Fitting a nanobody to a methionine-rich helical surface

The binder covers a largely helical surface of a DUF2059 domain-containing protein from Rhodobacterales, where methionines, leucines and aromatic rings mingle with a few polar side chains. All structures here are models, and every effect on binding is a prediction drawn from them.

Target: MLRSVLYLGLLTAAPAFAQSAAQEARFADAMRAMEAQTFTFYTTVDPRFEQLLTPVADNPAYRESQRCVLARIEDEGGSEMLEEYIAAMEVQGDTEITSLIDLAANLPDVMISDLIFAASTECGPMSFTTDQMATSEFTELMADPAIMQGLMGE

Starting nanobody: QVQLQESGGGSVQAGGSLKLSCAASGRTFSTEFYGWFRQAPGQDREFVATITRGGSTHYADSVKGRFTISRDNAKNTGYLQMNSLKPEDTAVYYCAAEFMFPGLPGLMTMYWGQGTQVTVSS

A model of the two together, with the target as the first chain:
């Protein structure tokens, strides 16, 4: 009886989370992989990007904003949609980026759904990456036609 | 998916003004970046101006003081006000917009417009 109560308590403790610790760990790993793919891509196009890009995947405030997104997805889209979203991110993290245009054209529907856009707007994870693009150094690289061709995959 | 359409180009006499617009169609996340670039015949594409979501701006030296980039976040539209136009401003003007992809650190999707012709006669 006491061992059965403790076992049942462990089961109920798992459902007490909006999303599981295992799902959050998978998502954090996917975010690190996506960041690495992104930085590798930009740096492959031009090595000057290396000093202009700052990692945020392990920033605690960024990770909290991502937990906010996952919670909104589960709450409004359900557990199946949350799992689909995490799995899609894992696939993207394992996929080499060679063109920002091809990336945009081939994103799975779950990653660009209205719910994802709404959750991201409310939770704000993108604010952690936009400041780099505002610098004159980043903007000058983007203005170079060879750089733009490389980013577009041309 | 997302398409960018420039408008507001045309022909004007030197010293005149034009205002370009860049409107996104299709499903878009809020735009983090608008950029204007231009290409004259036989020349490489040249940076003109950029504006971030927070309103920070950067201009090429050749247009600073004459051109003003702005954005209307409610309309998801970027603008380029071009004053004191010169014949050397004659080019096809391209809008670029960067859309942060939800949930991806540092990853952007990027789109170009089709271009709008600006011709400045002496």
């Amino acid at each position: 009886m006491l061992r059965s109560v403790l076992y049942l308590g462990l089961l109920t403790a798992a459902p007490a989370f909006a999303q599981s610790a295992a799902q959050e760990a998978r998502f954090a790993d996917a975010m690190r992989a996506m960041e690495a793919q992104t930085f590798t891509f930009y740096t492959t196009v031009d090595p000057r990007f290396e000093q202009l890009l700052t990692p945020v995947a392990d920033n605690p405030a960024y990770r909290e904003s991502q937990r906010c997104v996952l919670a909104r997805i589960e709450d409004e889209g359900g557990s199946e949609m949350l799992e689909e979203y995490i799995a899609a991110m894992e696939v993207q993290g394992d996929t080499e980026i060679t063109s920002l245009i091809d990336l945009a054209a081939n994103l799975p529907d779950v990653m660009i759904s209205d719910l994802i856009f709404a959750a991201s707007t409310e939770c704000g994870p993108m604010s952690f990456t936009t400041d780099q693009m505002a610098t004159s150094e980043f903007t000058e690289l983007m203005a170079d036609p060879a750089i733009m061709q490389g980013l577009m995959g041309e | 998916q997302v398409q960018l359409q420039e408008s507001g180009g045309g022909s004007v006499q030197a010293g005149g003004s034009l205002k370009l617009s860049c409107a996104a169609s299709g499903r878009t996340f809020s735009t983090e970046f608008y950029g204007w670039f231009r290409q004259a015949p036989g020349q490489d594409r040249e940076f003109v101006a950029t504006i971030t979501r927070g309103g920070s701006t950067h201009y090429a030296d050749s247009v600073k003081g004459r051109f003003t980039i702005s954005r209307d976040n409610a309309k998801n539209t970027g603008y380029l006000q071009m004053n004191s136009l010169k014949p050397e401003d004659t080019a096809v003007y391209y809008c670029a917009a960067e859309f942060m992809f939800p949930g991806l650190p540092g990853l952007m999707t990027m789109y170009w417009g089709q271009g709008t012709q600006v011709t400045v006669s002496s």

Residues are numbered sequentially along each chain, not by an antibody scheme. Every swap is in the binder, and each mutant is compared with the reference, the best design so far.

1. The predicted verdict on F101Y is neutral. In CDR3, the phenylalanine lies against target L107, M111 and I112, and tyrosine keeps these partners except M111. The added hydroxyl seems tolerated but brings no advantage.

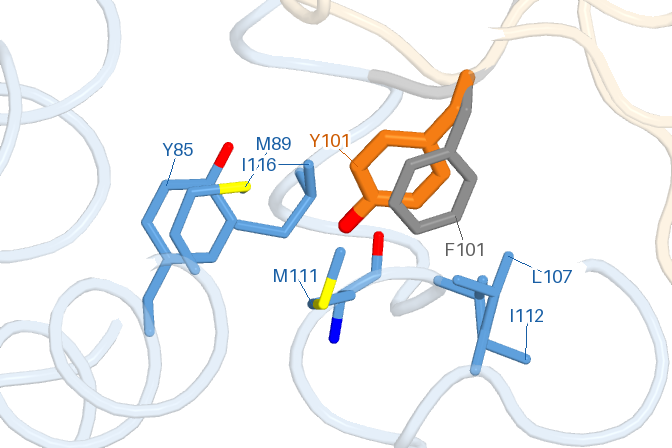
F101Y near target L107, M111 and I112, with the old side chain gray, the new one orange and target residues blue. Here and below, any dashes link polar atoms that lie close in one sampled model; the text goes by what most predictions agree on, which may be fewer bonds.

2. After T50G, the modelled binder likely holds on as before. The CDR2 threonine rests on target T139, whereas glycine has no lasting partner. Nearby contacts rearrange, with binder F47 reaching target P145, which may offset the loss.

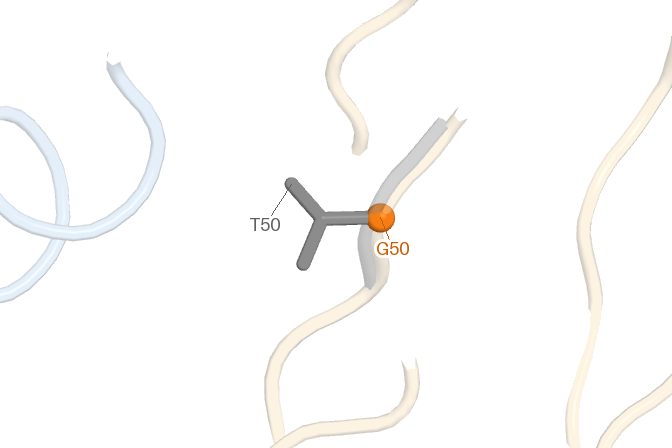
T50G, with the old binder overlaid on the new pose and no target residue close enough to draw.

3. Introduced into the reference, L107A leaves predicted binding unchanged. This CDR3 leucine meets target M34 and L103, while alanine only grazes target T38. The contacts do not explain why so much hydrophobic surface can be spared.

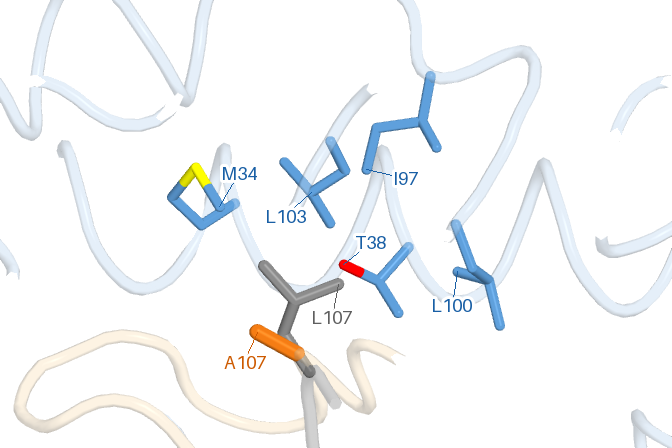
L107A among target M34, T38 and L103.

4. Following R27Y+T109M, the binder is expected to bind about as tightly as the reference. In CDR1, position 27 trades a salt bridge with target D114 for ring packing on target F117. In CDR3, methionine keeps threonine's contact with target A104 and adds target L107. Gains and losses may cancel.

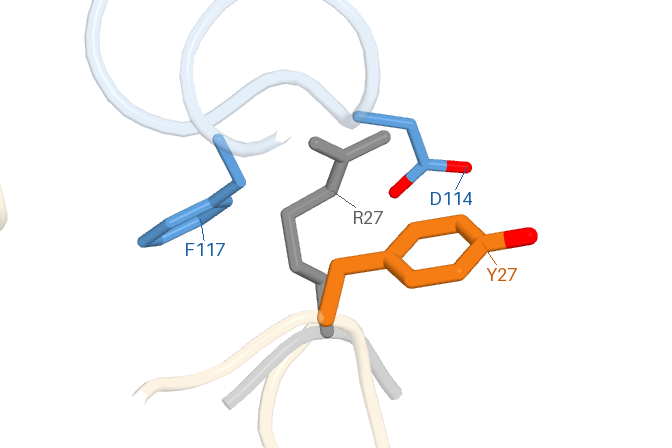
R27Y near target D114 and F117, with the old binder overlaid on the new pose.

5. L104K makes the modelled binder neither more nor less sticky. Lysine retains the CDR3 leucine's contacts with target M34, M89 and M111, presumably because its hydrocarbon stem can stand in for a nonpolar side chain. The starting design remains the reference.

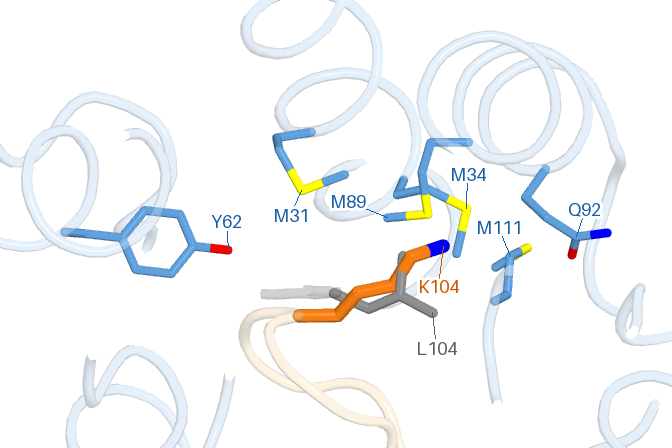
L104K among target M34, M89 and M111.

6. For F29Y+L104V, the computed verdict is favorable, and this mutant becomes the reference. CDR1 position 29 keeps target F117 but leaves S120 and M126, while the shorter valine keeps target M34 but leaves M89 and M111. The pose shifts, bringing binder F33, F37 and F47 against target M148, M152 and P145, respectively. The new seating may explain the gain, but neither swap can be credited alone.

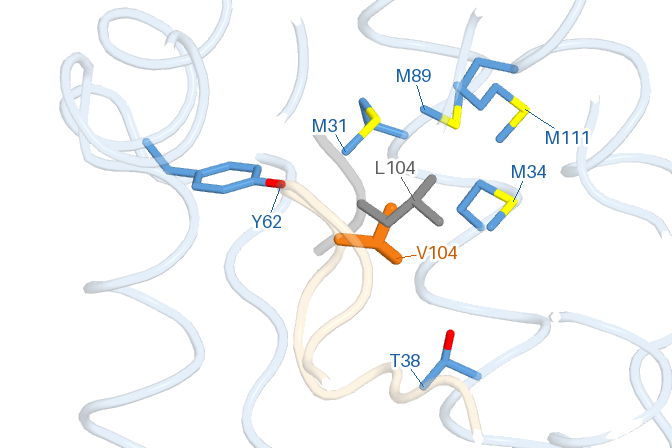
L104V near target M34, M89 and M111.

7. After G106A+L107I, the binder is predicted to bind more loosely. In CDR3, position 106 exchanges a backbone hydrogen bond to target Y42 for packing on target T38 and F39. Position 107, which in the shifted pose sits against target T38, I97 and L103, moves to target M34. Either change could unsettle the loop, and both are dropped.

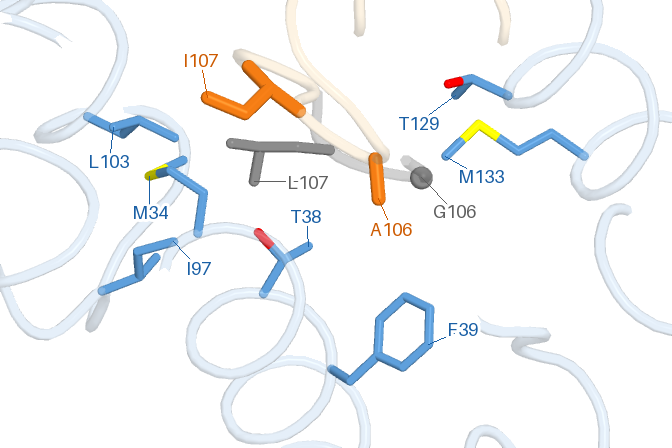
G106A+L107I near target M34, T38, F39, I97 and L103.

8. Placed in the reference, P105L+M110R severely impairs predicted binding. Beforehand, the CDR3 proline rests on target E35, V56 and Y62. The methionine, also in CDR3, nestles among target L100, I101, L151 and M152, with a backbone hydrogen bond to that L100. The mutant cannot be placed reliably, so its contacts are unknown. A charge in a greasy pocket and the loss of proline's rigidity are both plausible causes.

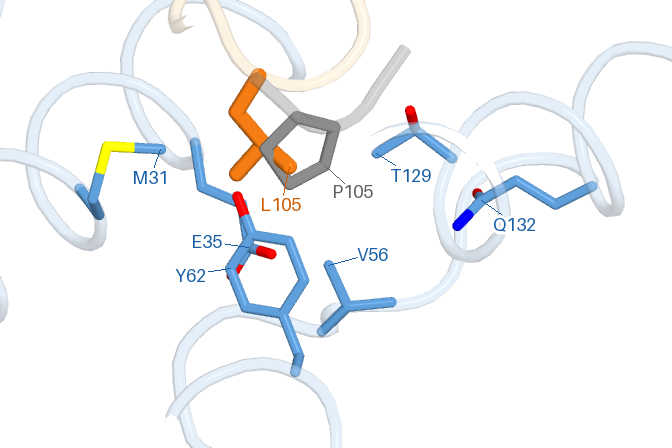
P105L near target E35, V56 and Y62.

9. Following E98L, the binder is predicted to bind far more tightly, making this the new reference. The CDR3 glutamate only brushes target L100, M142 and L151, and leucine likewise just skims target M142 and M148. Direct packing therefore explains little. More likely, the swap avoids the cost of stripping water from a charge in nonpolar surroundings. Binder R45 also gains a salt bridge with target E154.

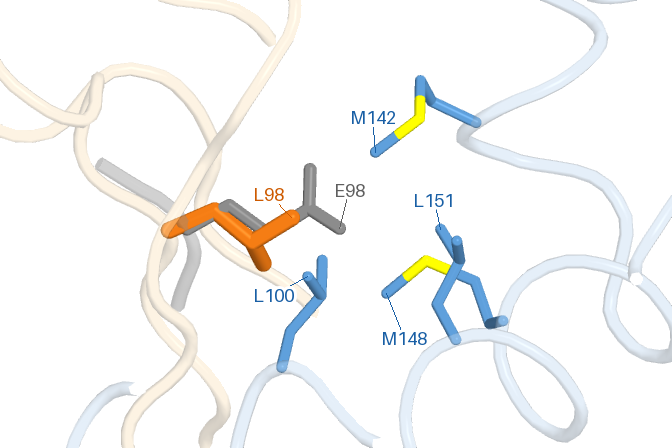
E98L near target L100, M142, M148 and L151.

10. F33Y leaves the binder about as sticky in the model. Either ring at this CDR1 position leans on target M142, and the hydroxyl finds no new partner.

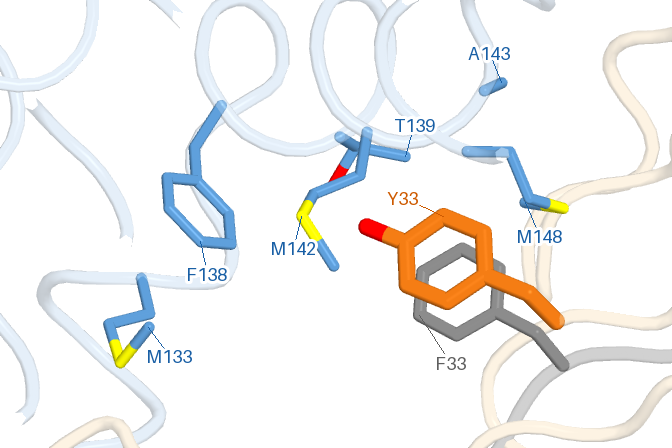
F33Y near target M133, M142 and M148.

11. The predicted verdict on F101W is unfavorable. Phenylalanine now sits among target M34, M89, L107 and M111. Tryptophan keeps the last two and gains target I112 but loses M34 and M89, while binder P102 leaves target I116. Since tyrosine is tolerated in the starting design, the larger double ring is the probable difficulty.

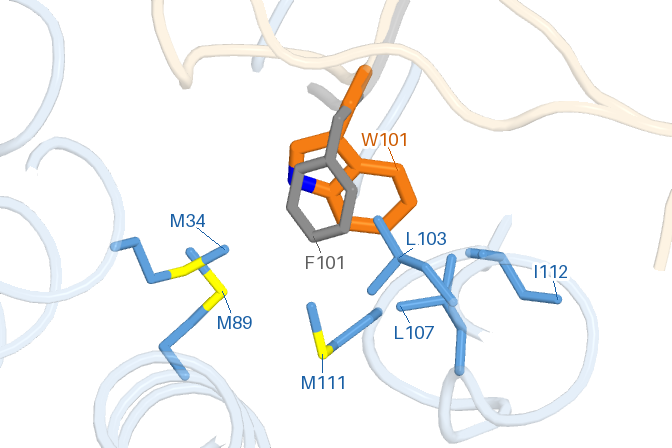
F101W among target M34, M89, L107, M111 and I112.

12. After G103F, the binder is expected to have a weaker grip. The CDR3 backbone keeps its hydrogen bond to target Y62, and the new ring reaches target M31, V69, S120 and P125. However, binder P102 loses target I116, and binder P105 loses target Y62 and F128. The ring apparently wins its contacts by displacing the loop around it.

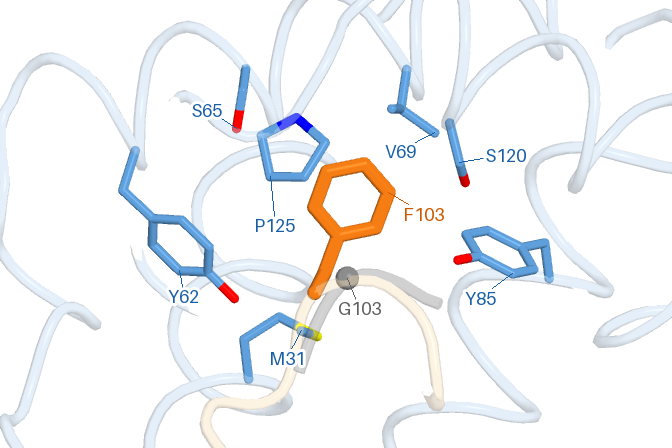
G103F near target M31, Y62, V69, S120 and P125.

13. Built into the reference, E32F+P105G weakens predicted binding. CDR1 position 32 lies on target M133 with either side chain. Proline 105 fits against target V56, Y62, F128 and T129, whereas glycine makes only glancing contacts, and binder M100 loses target T129 and M133. A looser CDR3 is a reasonable explanation, though the two swaps are not separated.

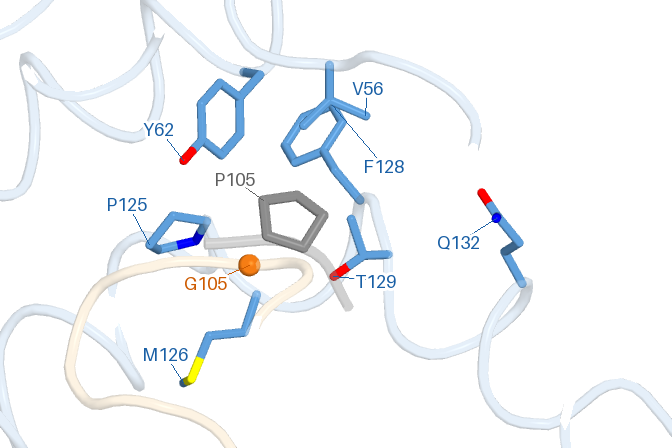
P105G near target V56, Y62, F128 and T129.

14. Following H58Y, the binder is expected to hold the target much as the reference does. The CDR2 histidine touches target E140 and A143, and tyrosine keeps only A143. The E140 contact seems dispensable.

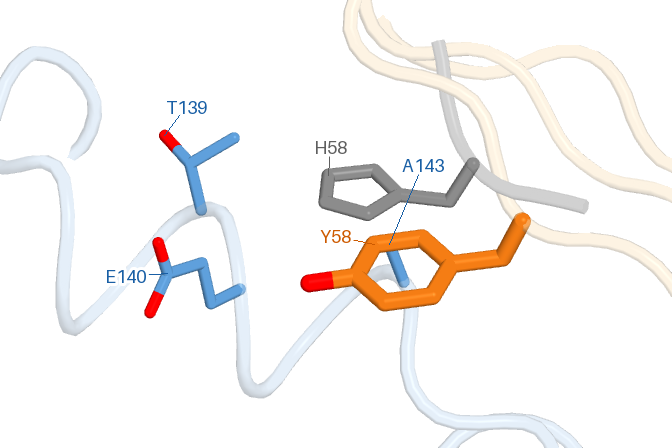
H58Y near target E140 and A143.

15. G106A alone makes no real difference to predicted stickiness. This time alanine preserves the backbone hydrogen bond to target Y42, although binder M108 loses its own bond to that residue. The setback in mutant 7 may thus stem from L107I or from the combination, though the reference has since changed.

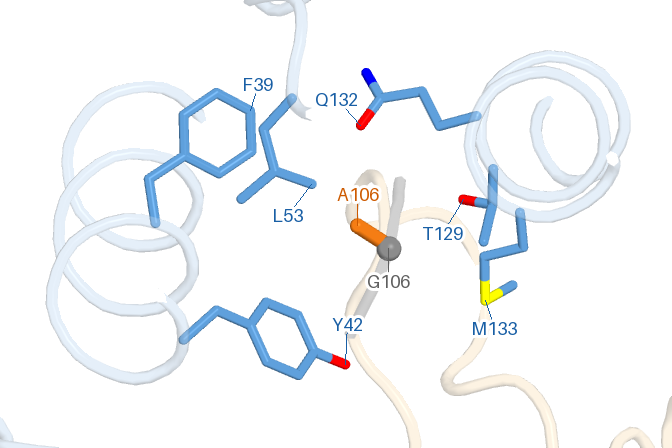
G106A near target F39, Y42 and T129.

16. For E32L, the computed verdict is no change. Glutamate packs against target M133, and leucine makes only slight contact with it. Removing a charge brings no benefit here, unlike at binder position 98, perhaps because this glutamate stays hydrated.

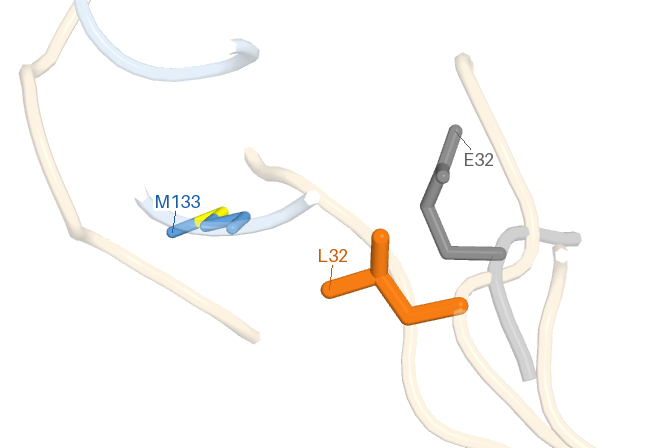
E32L beside target M133.

17. After F33Q, the binder is predicted to bind more tightly, and the swap is kept. Glutamine preserves the ring's packing on target M142 and adds a hydrogen bond to that residue's backbone. Tyrosine makes no such bond, so the flexible reach of the amide probably matters more than polarity alone. Binder R27 also regains its salt bridge with target D114.

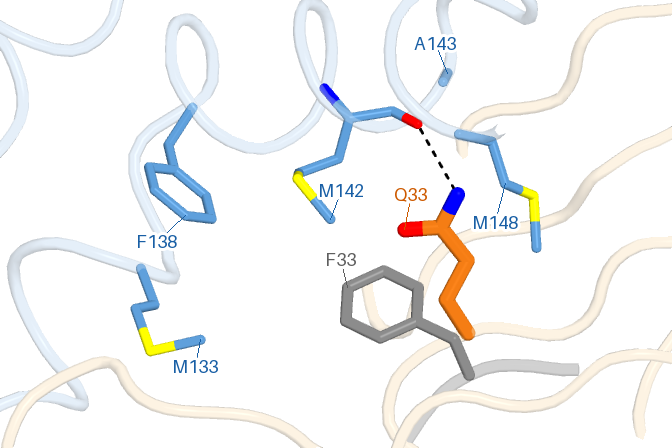
F33Q near target M133, M142 and M148.

The best design carries F29Y+F33Q+E98L+L104V. It is predicted to bind far better than the starting nanobody, with a confidently modelled interface.

Final nanobody: QVQLQESGGGSVQAGGSLKLSCAASGRTYSTEQYGWFRQAPGQDREFVATITRGGSTHYADSVKGRFTISRDNAKNTGYLQMNSLKPEDTAVYYCAALFMFPGVPGLMTMYWGQGTQVTVSS

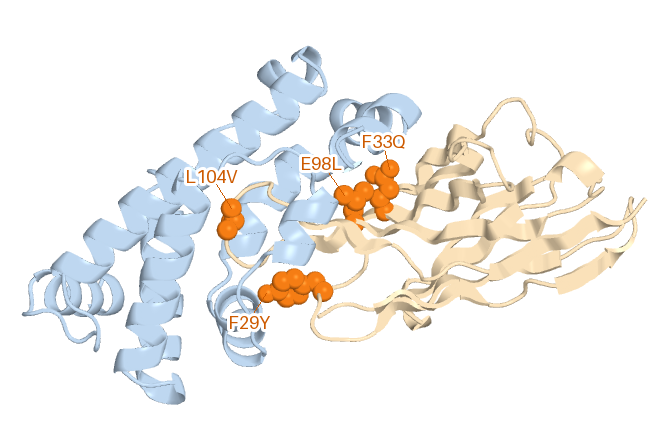
The final complex, with the target pale blue, the binder pale orange and side chains that differ from the start as orange spheres.

The predictions favor a binder that lays a mostly nonpolar CDR3 across the target's helices. They support leucine over glutamate at binder position 98, a single aromatic ring at 101 against target L107 and M111, and glycine at 103, whose backbone bonds to target Y62 and Q66. Binder P105, on target V56 and Y62, and binder M110, in the pocket by target L100 and M152, are best retained, although both are changed only in paired swaps.

Around this core, the models favor glutamine at binder position 33 to engage the backbone of target M142, and binder Y29 and V104 taken together. Framework residues F37, F47 and W112 cover target P145, M148 and M152, while binder positions 32, 50 and 58 tolerate the swaps tried. The features to avoid are extra bulk at binder positions 101 and 103, an acid at 98 and, less certainly, isoleucine at 107, a charge at 110 or loss of the proline at 105.